Mutating a nanobody against a fungal fatty-acid binding domain protein

The target was a Cordycipitaceae protein containing a cytosolic fatty-acid binding domain: MSGVGGDPASPNTQASNKRFSSNHFGNIPNAISKKMQDVIIGKYRLSKTENFDAFLAEIGLGYIKRKLAQSTSPEITISRDGDRWTMVTSSALSTSQVSFVLGEDFAEDRQDGVSVTSRVTADENRSNTWTQTQKPGDGKDVTIVREFGDKELKVTSTVNGVTAHRVYVRV

The starting binder was this nanobody: EVQLVESGGGLVQPGGSLRLSCAASGGLSSRDYLGWFRQAPGKEREFVAAISWFNGMTAYADSVKGRFTISADNSKNTAYLQMNSLKPEDTAVYYCAKIFNLEVKDWGQGTLVTVSS

This is the structural model for those sequences.
């Protein structure tokens, strides 16, 4: 955008650049990104959960593994370095980390041992909302919607029509 | 595979205390967790407590929080469950478990705890 066109002149670019853009705010995308970053970066602790056992069963976790997964309260720590986001989820029984650039596929190893292709995108209408898809290749795609607020992170996870809700509070 | 041997079970009055031990023979790695589960007659086996062998973080079931404490002595390859303020509903066979990646890899044979007056 503001960085289009490496060569001269014009903002650009691609060839049809004249219109790229009436941008209402010039370099405001960077300011919006900093504001969005301030809402997202931080540490969050699980406060509420609903229907998570049914979600895990639909994913395919057996009874003991579901009890273990639900026996502790995870914390999520979100950080950013340049365009790369890192999300660390930890509890007494497990720690996992994913690292990604918004809009780009990445490989993710889930705690159930399944490797998936994941992608995280920001909602065009609500930049404080991320949607993650996990595609394991067997048709059991998972969608995870994360809504970041000043004090809470609301997470909605769905697989095959089974939906769980989890709310984390910022700590 | 690790062999887990529990000890310390017994009969105790309500309000009393008991300490369970779980000795592991064989290697525990920094990625392993030791935990305790319990099973009362006619019920499913339920989680009680776990400790990370790596960093010592602990987790407890809500029904035992504040009353039970899990700890580890890495030099003896042993985990301990200190059970205070025991109630009749804590009566169960207590199983030690080695946990990796949210899966129980090894179970002990169990030790019976009976809480009754």
């Amino acid at each position: 955008m503001s960085g289009v066109g490496g060569d001269p002149a014009s903002p650009n670019t691609q060839a049809s650049n004249k219109r790229f853009s009436s941008n209402h705010f010039g370099n405001i995308p960077n300011a919006i990104s900093k504001k969005m970053q301030d809402v997202i970066i931080g540490k969050y602790r699980l406060s509420k959960t609903e229907n998570f056992d049914a979600f895990l069963a639909e994913i395919g976790l057996g009874y003991i593994k579901r009890k273990l997964a639900q026996s502790t309260s995870p914390e999520i720590t979100i950080s950013r370095d340049g365009d790369r986001w890192t999300m660390v989820t930890s509890s007494a029984l497990s720690t996992s980390q994913v690292s990604f650039v918004l809009g780009e596929d990445f490989a993710e190893d889930r705690q159930d041992g399944v490797s998936v292709t994941s992608r995280v995108t920001a909602d065009e209408n609500r930049s404080n909302t991320w949607t993650q898809t996990q595609k394991p290749g067997d048709g059991k795609d998972v969608t995870i919607v994360r809504e970041f607020g000043d004090k809470e992170l609301k997470v909605t996870s769905t697989v095959n029509g089974v939906t769980a809700h989890r709310v984390y509070v910022r700590v | 595979e690790v062999q887990l041997v529990e000890s310390g079970g017994g009969l105790v009055q309500p309000g009393g205390s008991l300490r369970l031990s779980c000795a592991a023979s064989g290697g525990l790695s920094s990625r392993d967790y030791l935990g305790w589960f319990r099973q009362a007659p006619g019920k499913e086996r339920e989680f009680v407590a776990a400790i990370s062998w790596f960093n010592g973080m602990t987790a407890y079931a809500d029904s035992v929080k504040g009353r039970f404490t899990i700890s580890a002595d890495n030099s003896k390859n042993t985990a301990y469950l200190q059970m205070n303020s025991l109630k009749p509903e804590d009566t169960a066979v207590y199983y030690c478990a080695k946990i990796f990646n949210l899966e129980v890899k090894d179970w002990g044979q169990g030790t019976l705890v009976t809480v009754s007056s």

The site combined a helical patch, around target Tyr63 to Ser71, with a turn between strands at Ala92 and Leu93. Binder framework residues Phe37, Glu44 and Phe47 lay against the helix, Tyr33 met the turn, and Leu102 reached both. Numbering runs sequentially along each chain, without an antibody scheme.

All structures and binding effects here were computed, and none was measured. Each mutant was built on and compared with the baseline, the best nanobody so far.

The first mutation was Tyr33His in CDR1, where tyrosine touched target Ala92 and Leu93 and hydrogen-bonded to the Ser94 backbone. Predicted binding was about unchanged. Histidine preserved those contacts, perhaps explaining the tie, and was not adopted.

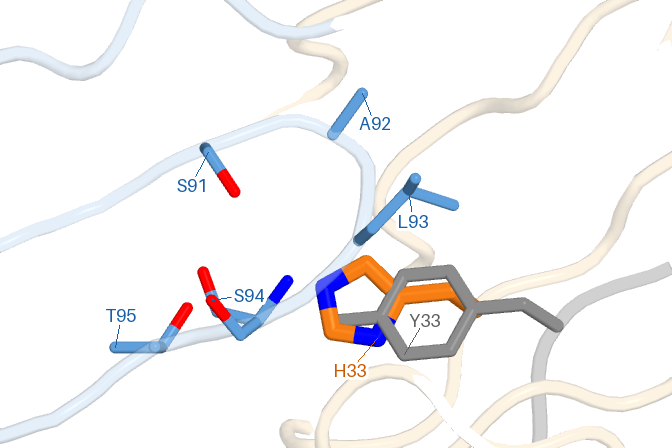
Tyr33His beside target Ala92, Leu93 and Ser94, with the old side chain gray, the new one orange and target residues blue. Dashes in these pictures mark polar contacts in a single prediction; some don't hold up in repeat predictions, and the text doesn't count them.

Tyr33Leu, Thr58Asp and Leu102Ser came together. Thr58 in CDR2 only grazed target Ala92, whereas Leu102 in CDR3 nestled among target Lys65, Leu68, Ala69, Leu93 and Gln111. The mutant was predicted to bind worse. No reliable pose emerged, though losing leucine's hydrophobic bulk may have contributed.

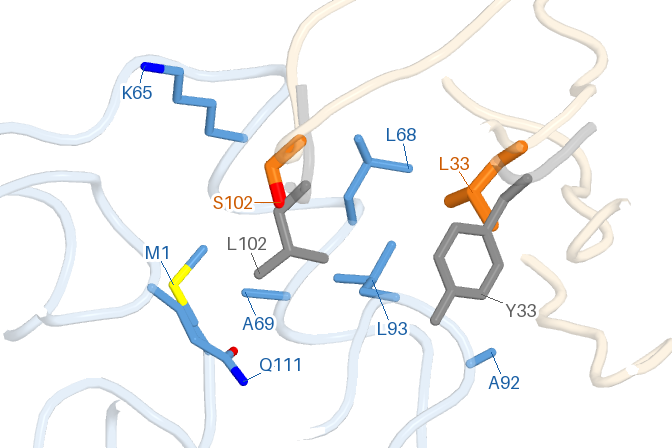
Leu102Ser and Tyr33Leu near target Leu68, Ala92 and Leu93.

Glu103Thr changed a CDR3 residue that brushed target Lys65 and Leu68. The predicted effect was neutral, and the baseline stayed. Threonine hydrogen-bonded to target Lys65 while binder Glu44 lost its hydrogen bond to target Tyr63, possibly an even trade.

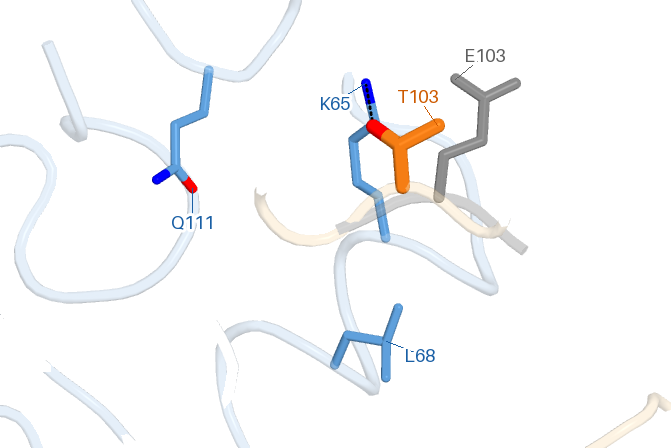
Glu103Thr beside target Lys65 and Leu68.

Tyr33Arg and Leu102Phe were combined with Ala50Arg, at a CDR2 position just within reach of target Leu93. The result was a large predicted loss. The complex could not be modelled confidently, leaving the cause unclear.

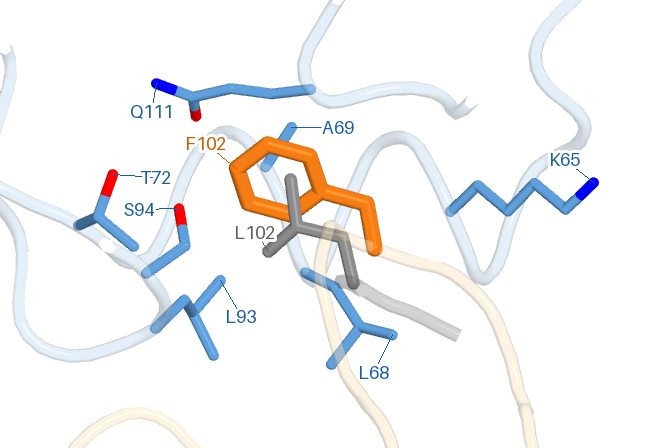
Leu102Phe among target Lys65, Leu68 and Leu93.

Tyr33Gly removed the ring that rested on target Ala92 and Leu93. This mutant was predicted to bind better and became the baseline. Glycine made no lasting contact itself, but binder Phe37, Met57 and Ile99 now reached target Ile64, Ser91 and Leu93, respectively. Clearing the bulk, which histidine had largely retained, probably let the surfaces settle together.

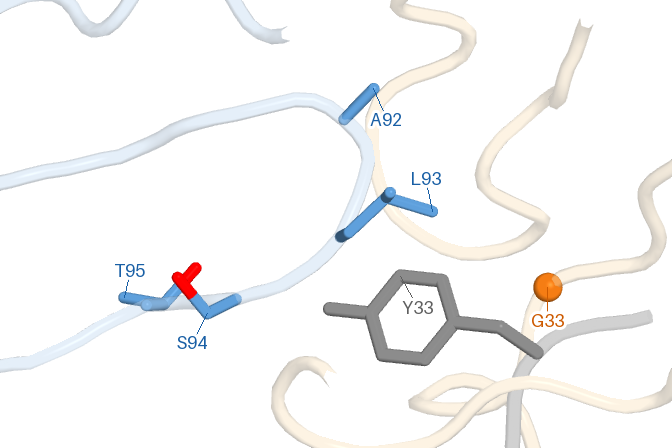
Tyr33Gly opposite target Ala92, Leu93 and Ser94.

Next came Thr58Trp, Ala59Lys and Leu102Tyr. In CDR2, Thr58 skimmed target Ala92 and Ala59 touched target Thr72, while Leu102 now shared a backbone hydrogen bond with target Leu93. The predicted effect was strongly negative. Three larger side chains may have crowded the interface, but there was no dependable pose to check.

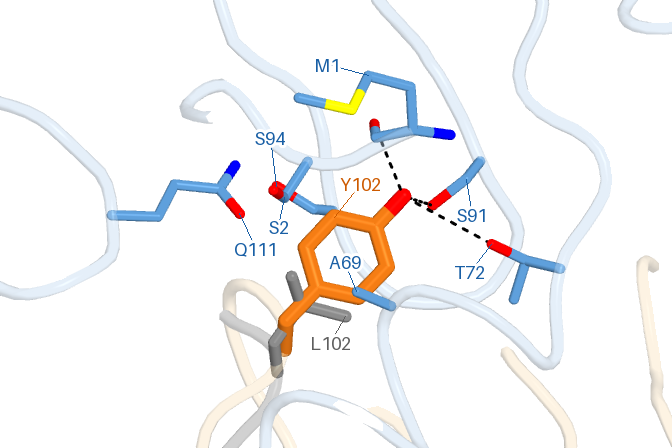
Leu102Tyr near target Ala69, Thr72 and Ser91.

Ser52Gly and Asn55Asp in CDR2 accompanied Leu102Glu. Ser52 lay against target Ala92, and Asn55 had no regular partner. Together they were predicted to impair binding severely. The nanobody's placement became uncertain; putting a charge among the target's leucines was one plausible cost.

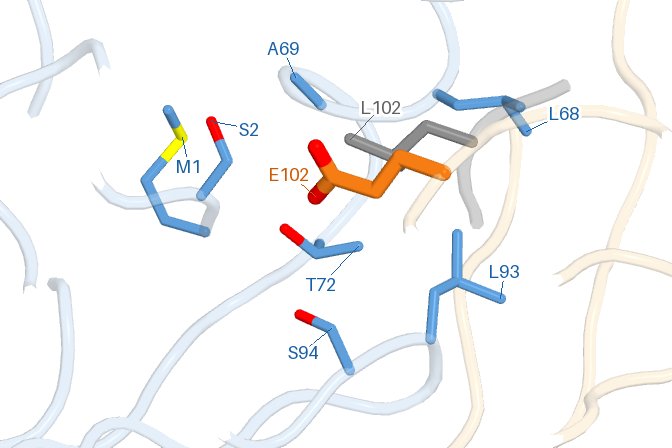
Leu102Glu near target Leu68, Ala69 and Leu93.

Ala59Pro, Asn101Ala and Leu102Tyr altered the contact with target Thr72 and the CDR3 residues whose backbones bonded to target Leu93. A predicted loss followed. Tyrosine found hydrogen bonds to target Thr72 and Ser91, and proline added a contact with target Ala92, but the backbone bonds to Leu93 disappeared. That pairing may have mattered more than the additions.

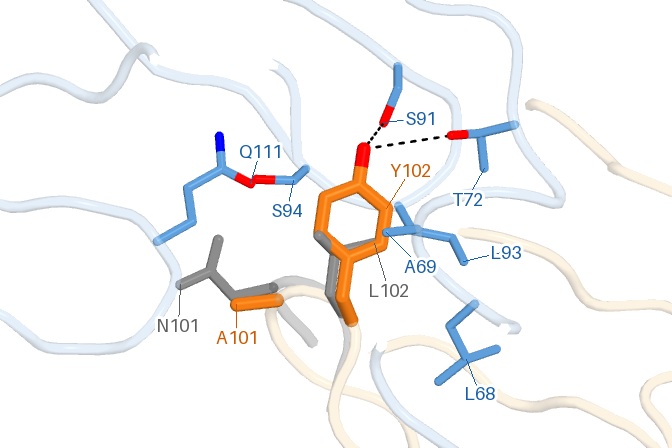
Leu102Tyr and Asn101Ala near target Thr72, Ser91 and Leu93.

Ser52Val, Ala59Arg and Leu102Arg replaced residues touching target Ala92, Thr72 and the helix, respectively. The mutant was predicted to bind far worse. It gave no trustworthy pose, though long, charged arginines seemed a poor match for this largely nonpolar patch.

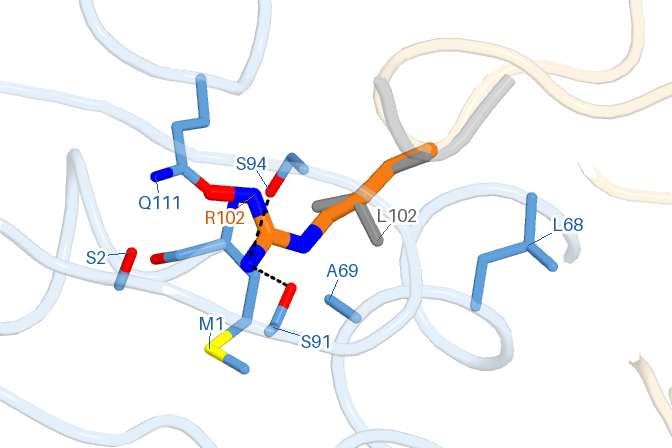
Leu102Arg near target Leu68, Ala69 and Gln111.

Asn101Gly removed the side chain from a residue that held target Leu93 through its backbone. The predicted effect was positive, and Gly101 joined Gly33 in the baseline. Its backbone bond survived, binder Ser52 and Asn55 gained hydrogen bonds to target Ala92 and Thr95, and Leu102 switched its backbone bond from target Leu93 to Gln111. Glycine's flexibility probably allowed the rearrangement.

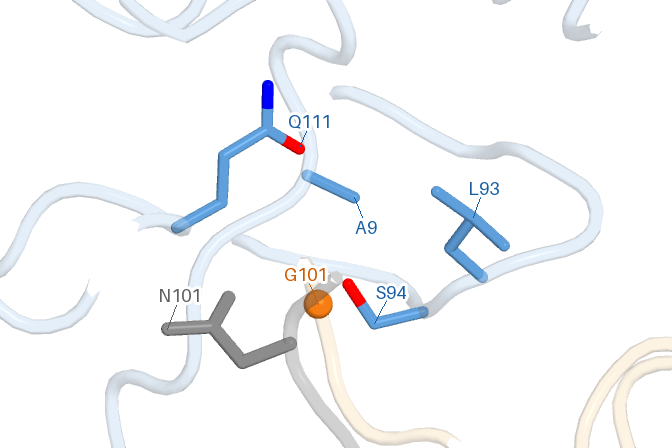
Asn101Gly near target Leu93, Ser94 and Gln111, with the old binder laid onto the new pose.

Phe100Leu changed a CDR3 residue in faint contact with target Leu93 and Ser94. Predicted binding held level, so phenylalanine stayed. Leucine still grazed target Leu93, suggesting that the ring was dispensable.

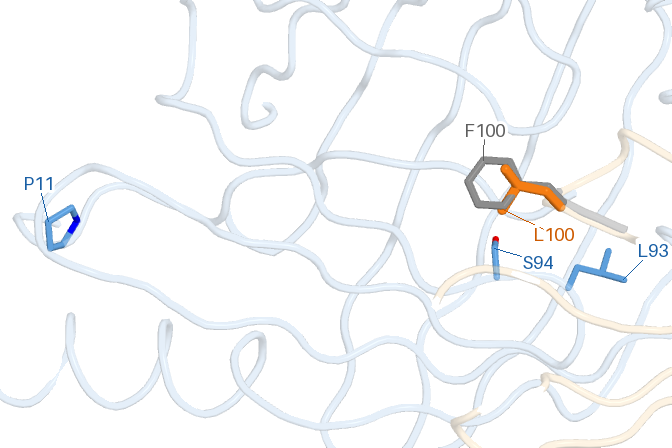
Phe100Leu beside target Leu93 and Ser94.

Phe100Val replaced the same lightly engaged ring. It brought a large predicted loss. Valine made no stable contact, and binder Gly101 lost its bond to target Leu93, although Glu103 gained a salt bridge to target Lys65. Unlike leucine and phenylalanine, valine branches next to the backbone, which may have distorted the loop.

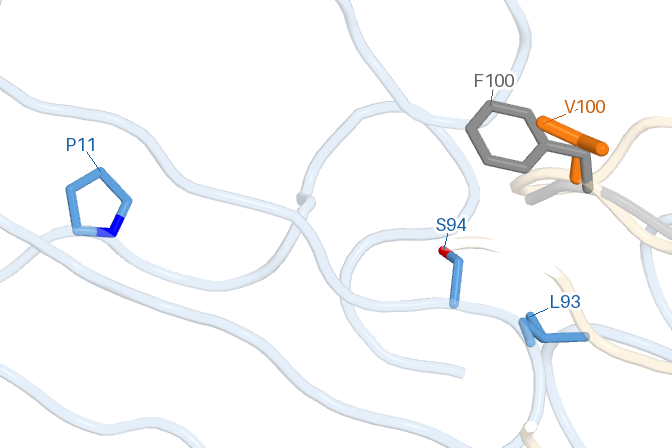
Phe100Val beside target Leu93 and Ser94.

Leu102Ile reshaped a residue that now touched target Leu61, Lys65, Leu68, Ala69, Gln111 and Asp112. It was predicted to impair binding greatly. Isoleucine let go of target Leu68 and Gln111, and the hydrogen bonds from binder Asn55 and Gly101 broke. Branching beside the backbone was again a likely problem, since size and hydrophobicity hardly changed.

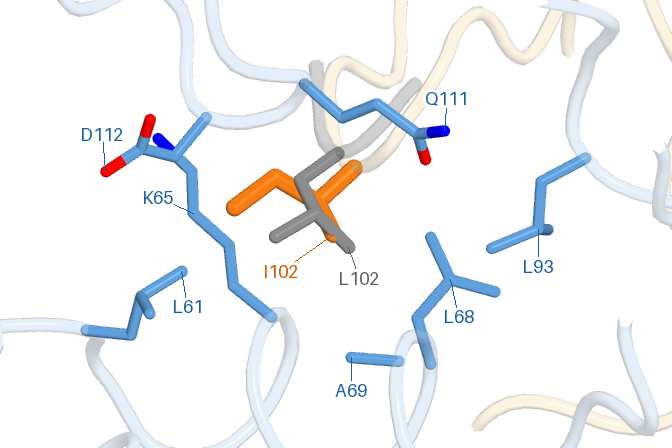
Leu102Ile among target Leu61, Leu68 and Gln111.

Gly101Tyr placed a ring on the residue whose backbone paired with target Leu93. The mutant was predicted to bind much worse. Tyrosine only skimmed target Leu93 and Gln111, and the pairing vanished along with hydrogen bonds from binder Ser52 and Asn55. The arrangement that glycine permitted had apparently come undone.

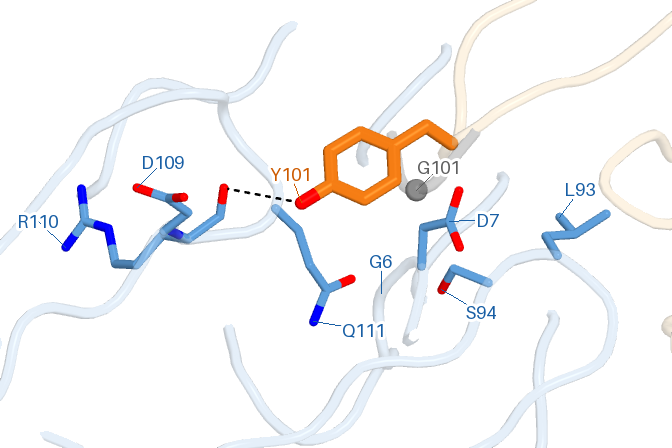
Gly101Tyr near target Leu93, Ser94 and Gln111.

Gly101Leu put an aliphatic side chain at that same backbone contact. The predicted effect was negative, though less so than with tyrosine. The bond to target Leu93 was lost again, and leucine made only glancing contacts, consistent with a position best left without a side chain.

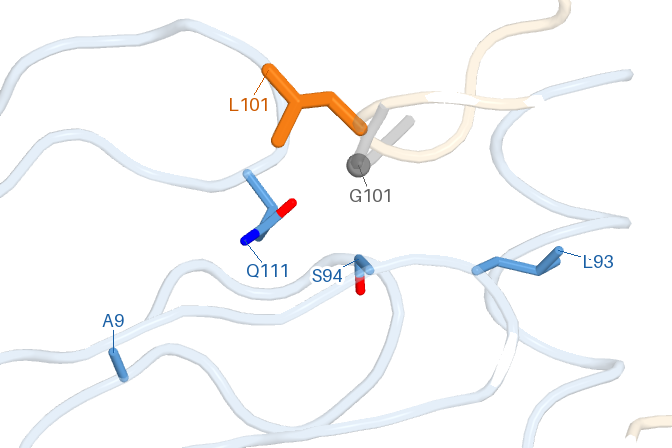
Gly101Leu near target Leu93 and Gln111.

Phe54Ser replaced a CDR2 ring that scarcely reached target Thr95. It was predicted to improve binding and entered the baseline. Serine hydrogen-bonded to that threonine, so a small hydroxyl group probably suited this polar spot better.

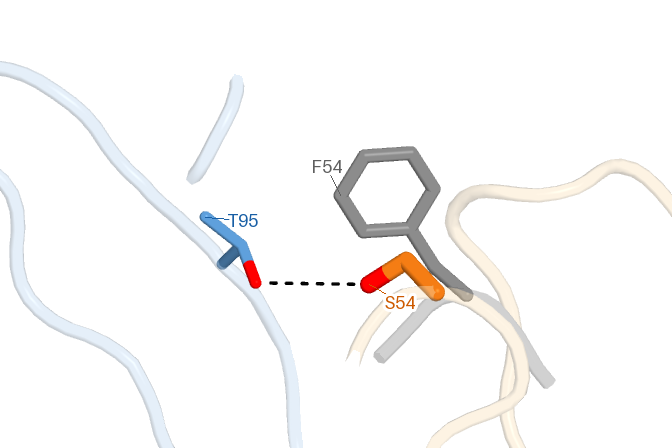
Phe54Ser beside target Thr95.

Asn55Gln, Met57Tyr and Leu102Phe were made together. In CDR2, Asn55 hydrogen-bonded to target Ser91 and Thr95, and Met57 lay across target Glu75, Ser90 and Ser91; Leu102 sat between the target's helix and Gln111. The outcome was a predicted gain, and all three were kept. Tyr57 hydrogen-bonded to target Glu75, Phe102 preserved the backbone bond to target Gln111, and Gln55 largely disengaged. Binder Arg31 and Gly33 formed backbone bonds with target Thr95 and Leu93, while Gly101 gave up its bond to the latter. Tyrosine's hydroxyl was a plausible benefit beside a carboxylate, but this mutant could not separate the three effects.

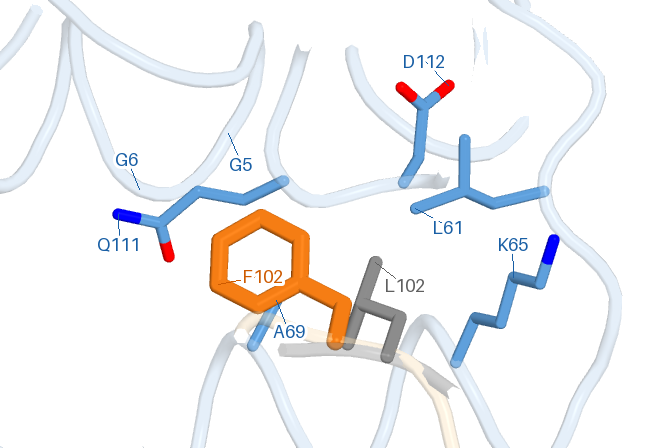
Leu102Phe among target Lys65, Ala69 and Gln111.

Tyr57Ser shortened the side chain that reached target Glu75 and covered Ser90 to Ala92. The predicted effect was sharply negative. Serine bonded to the target's Ala92 backbone but lost Glu75, the pose shifted, and binder Arg31 and Gly33 lost their backbone bonds. Tyrosine's reach and flat ring therefore seemed to hold the nanobody in place.

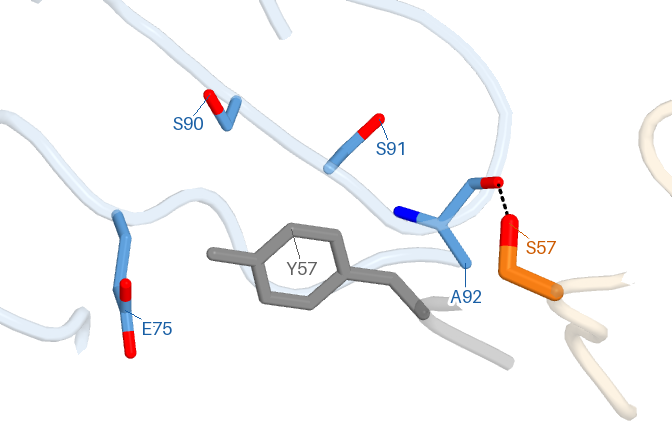
Tyr57Ser near target Glu75, Ser90, Ser91 and Ala92.

The best design carried Tyr33Gly, Phe54Ser, Asn55Gln, Met57Tyr, Asn101Gly and Leu102Phe. It had a confidently modelled interface and was predicted to bind far better than the start: EVQLVESGGGLVQPGGSLRLSCAASGGLSSRDGLGWFRQAPGKEREFVAAISWSQGYTAYADSVKGRFTISADNSKNTAYLQMNSLKPEDTAVYYCAKIFGFEVKDWGQGTLVTVSS

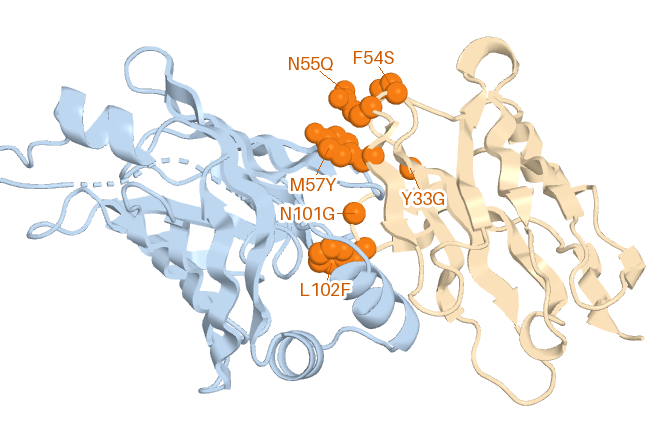
The final complex, with the target pale blue, the binder pale orange and side chains that differ from the start as orange spheres.

Against this target, the predictions favored a binder that brought its backbone close to target Ala92 through Thr95, helped by glycines at binder positions 33 and 101. They favored a small polar residue at 54 and a tyrosine at 57 reaching target Glu75. Binder Phe37, Phe47 and Ile99 supplied hydrophobic cover around target Leu68, while Glu103 paired with target Lys65. Binder position 102 suited leucine or, in the final combination, phenylalanine, with its backbone bonded to target Gln111.

The predictions disfavored valine at binder position 100, isoleucine at 102, bulk at 101 and shrinking Tyr57 to serine. Polar or charged residues at 102 appeared only in predicted losses, but always alongside other mutations, so the case against them was less certain.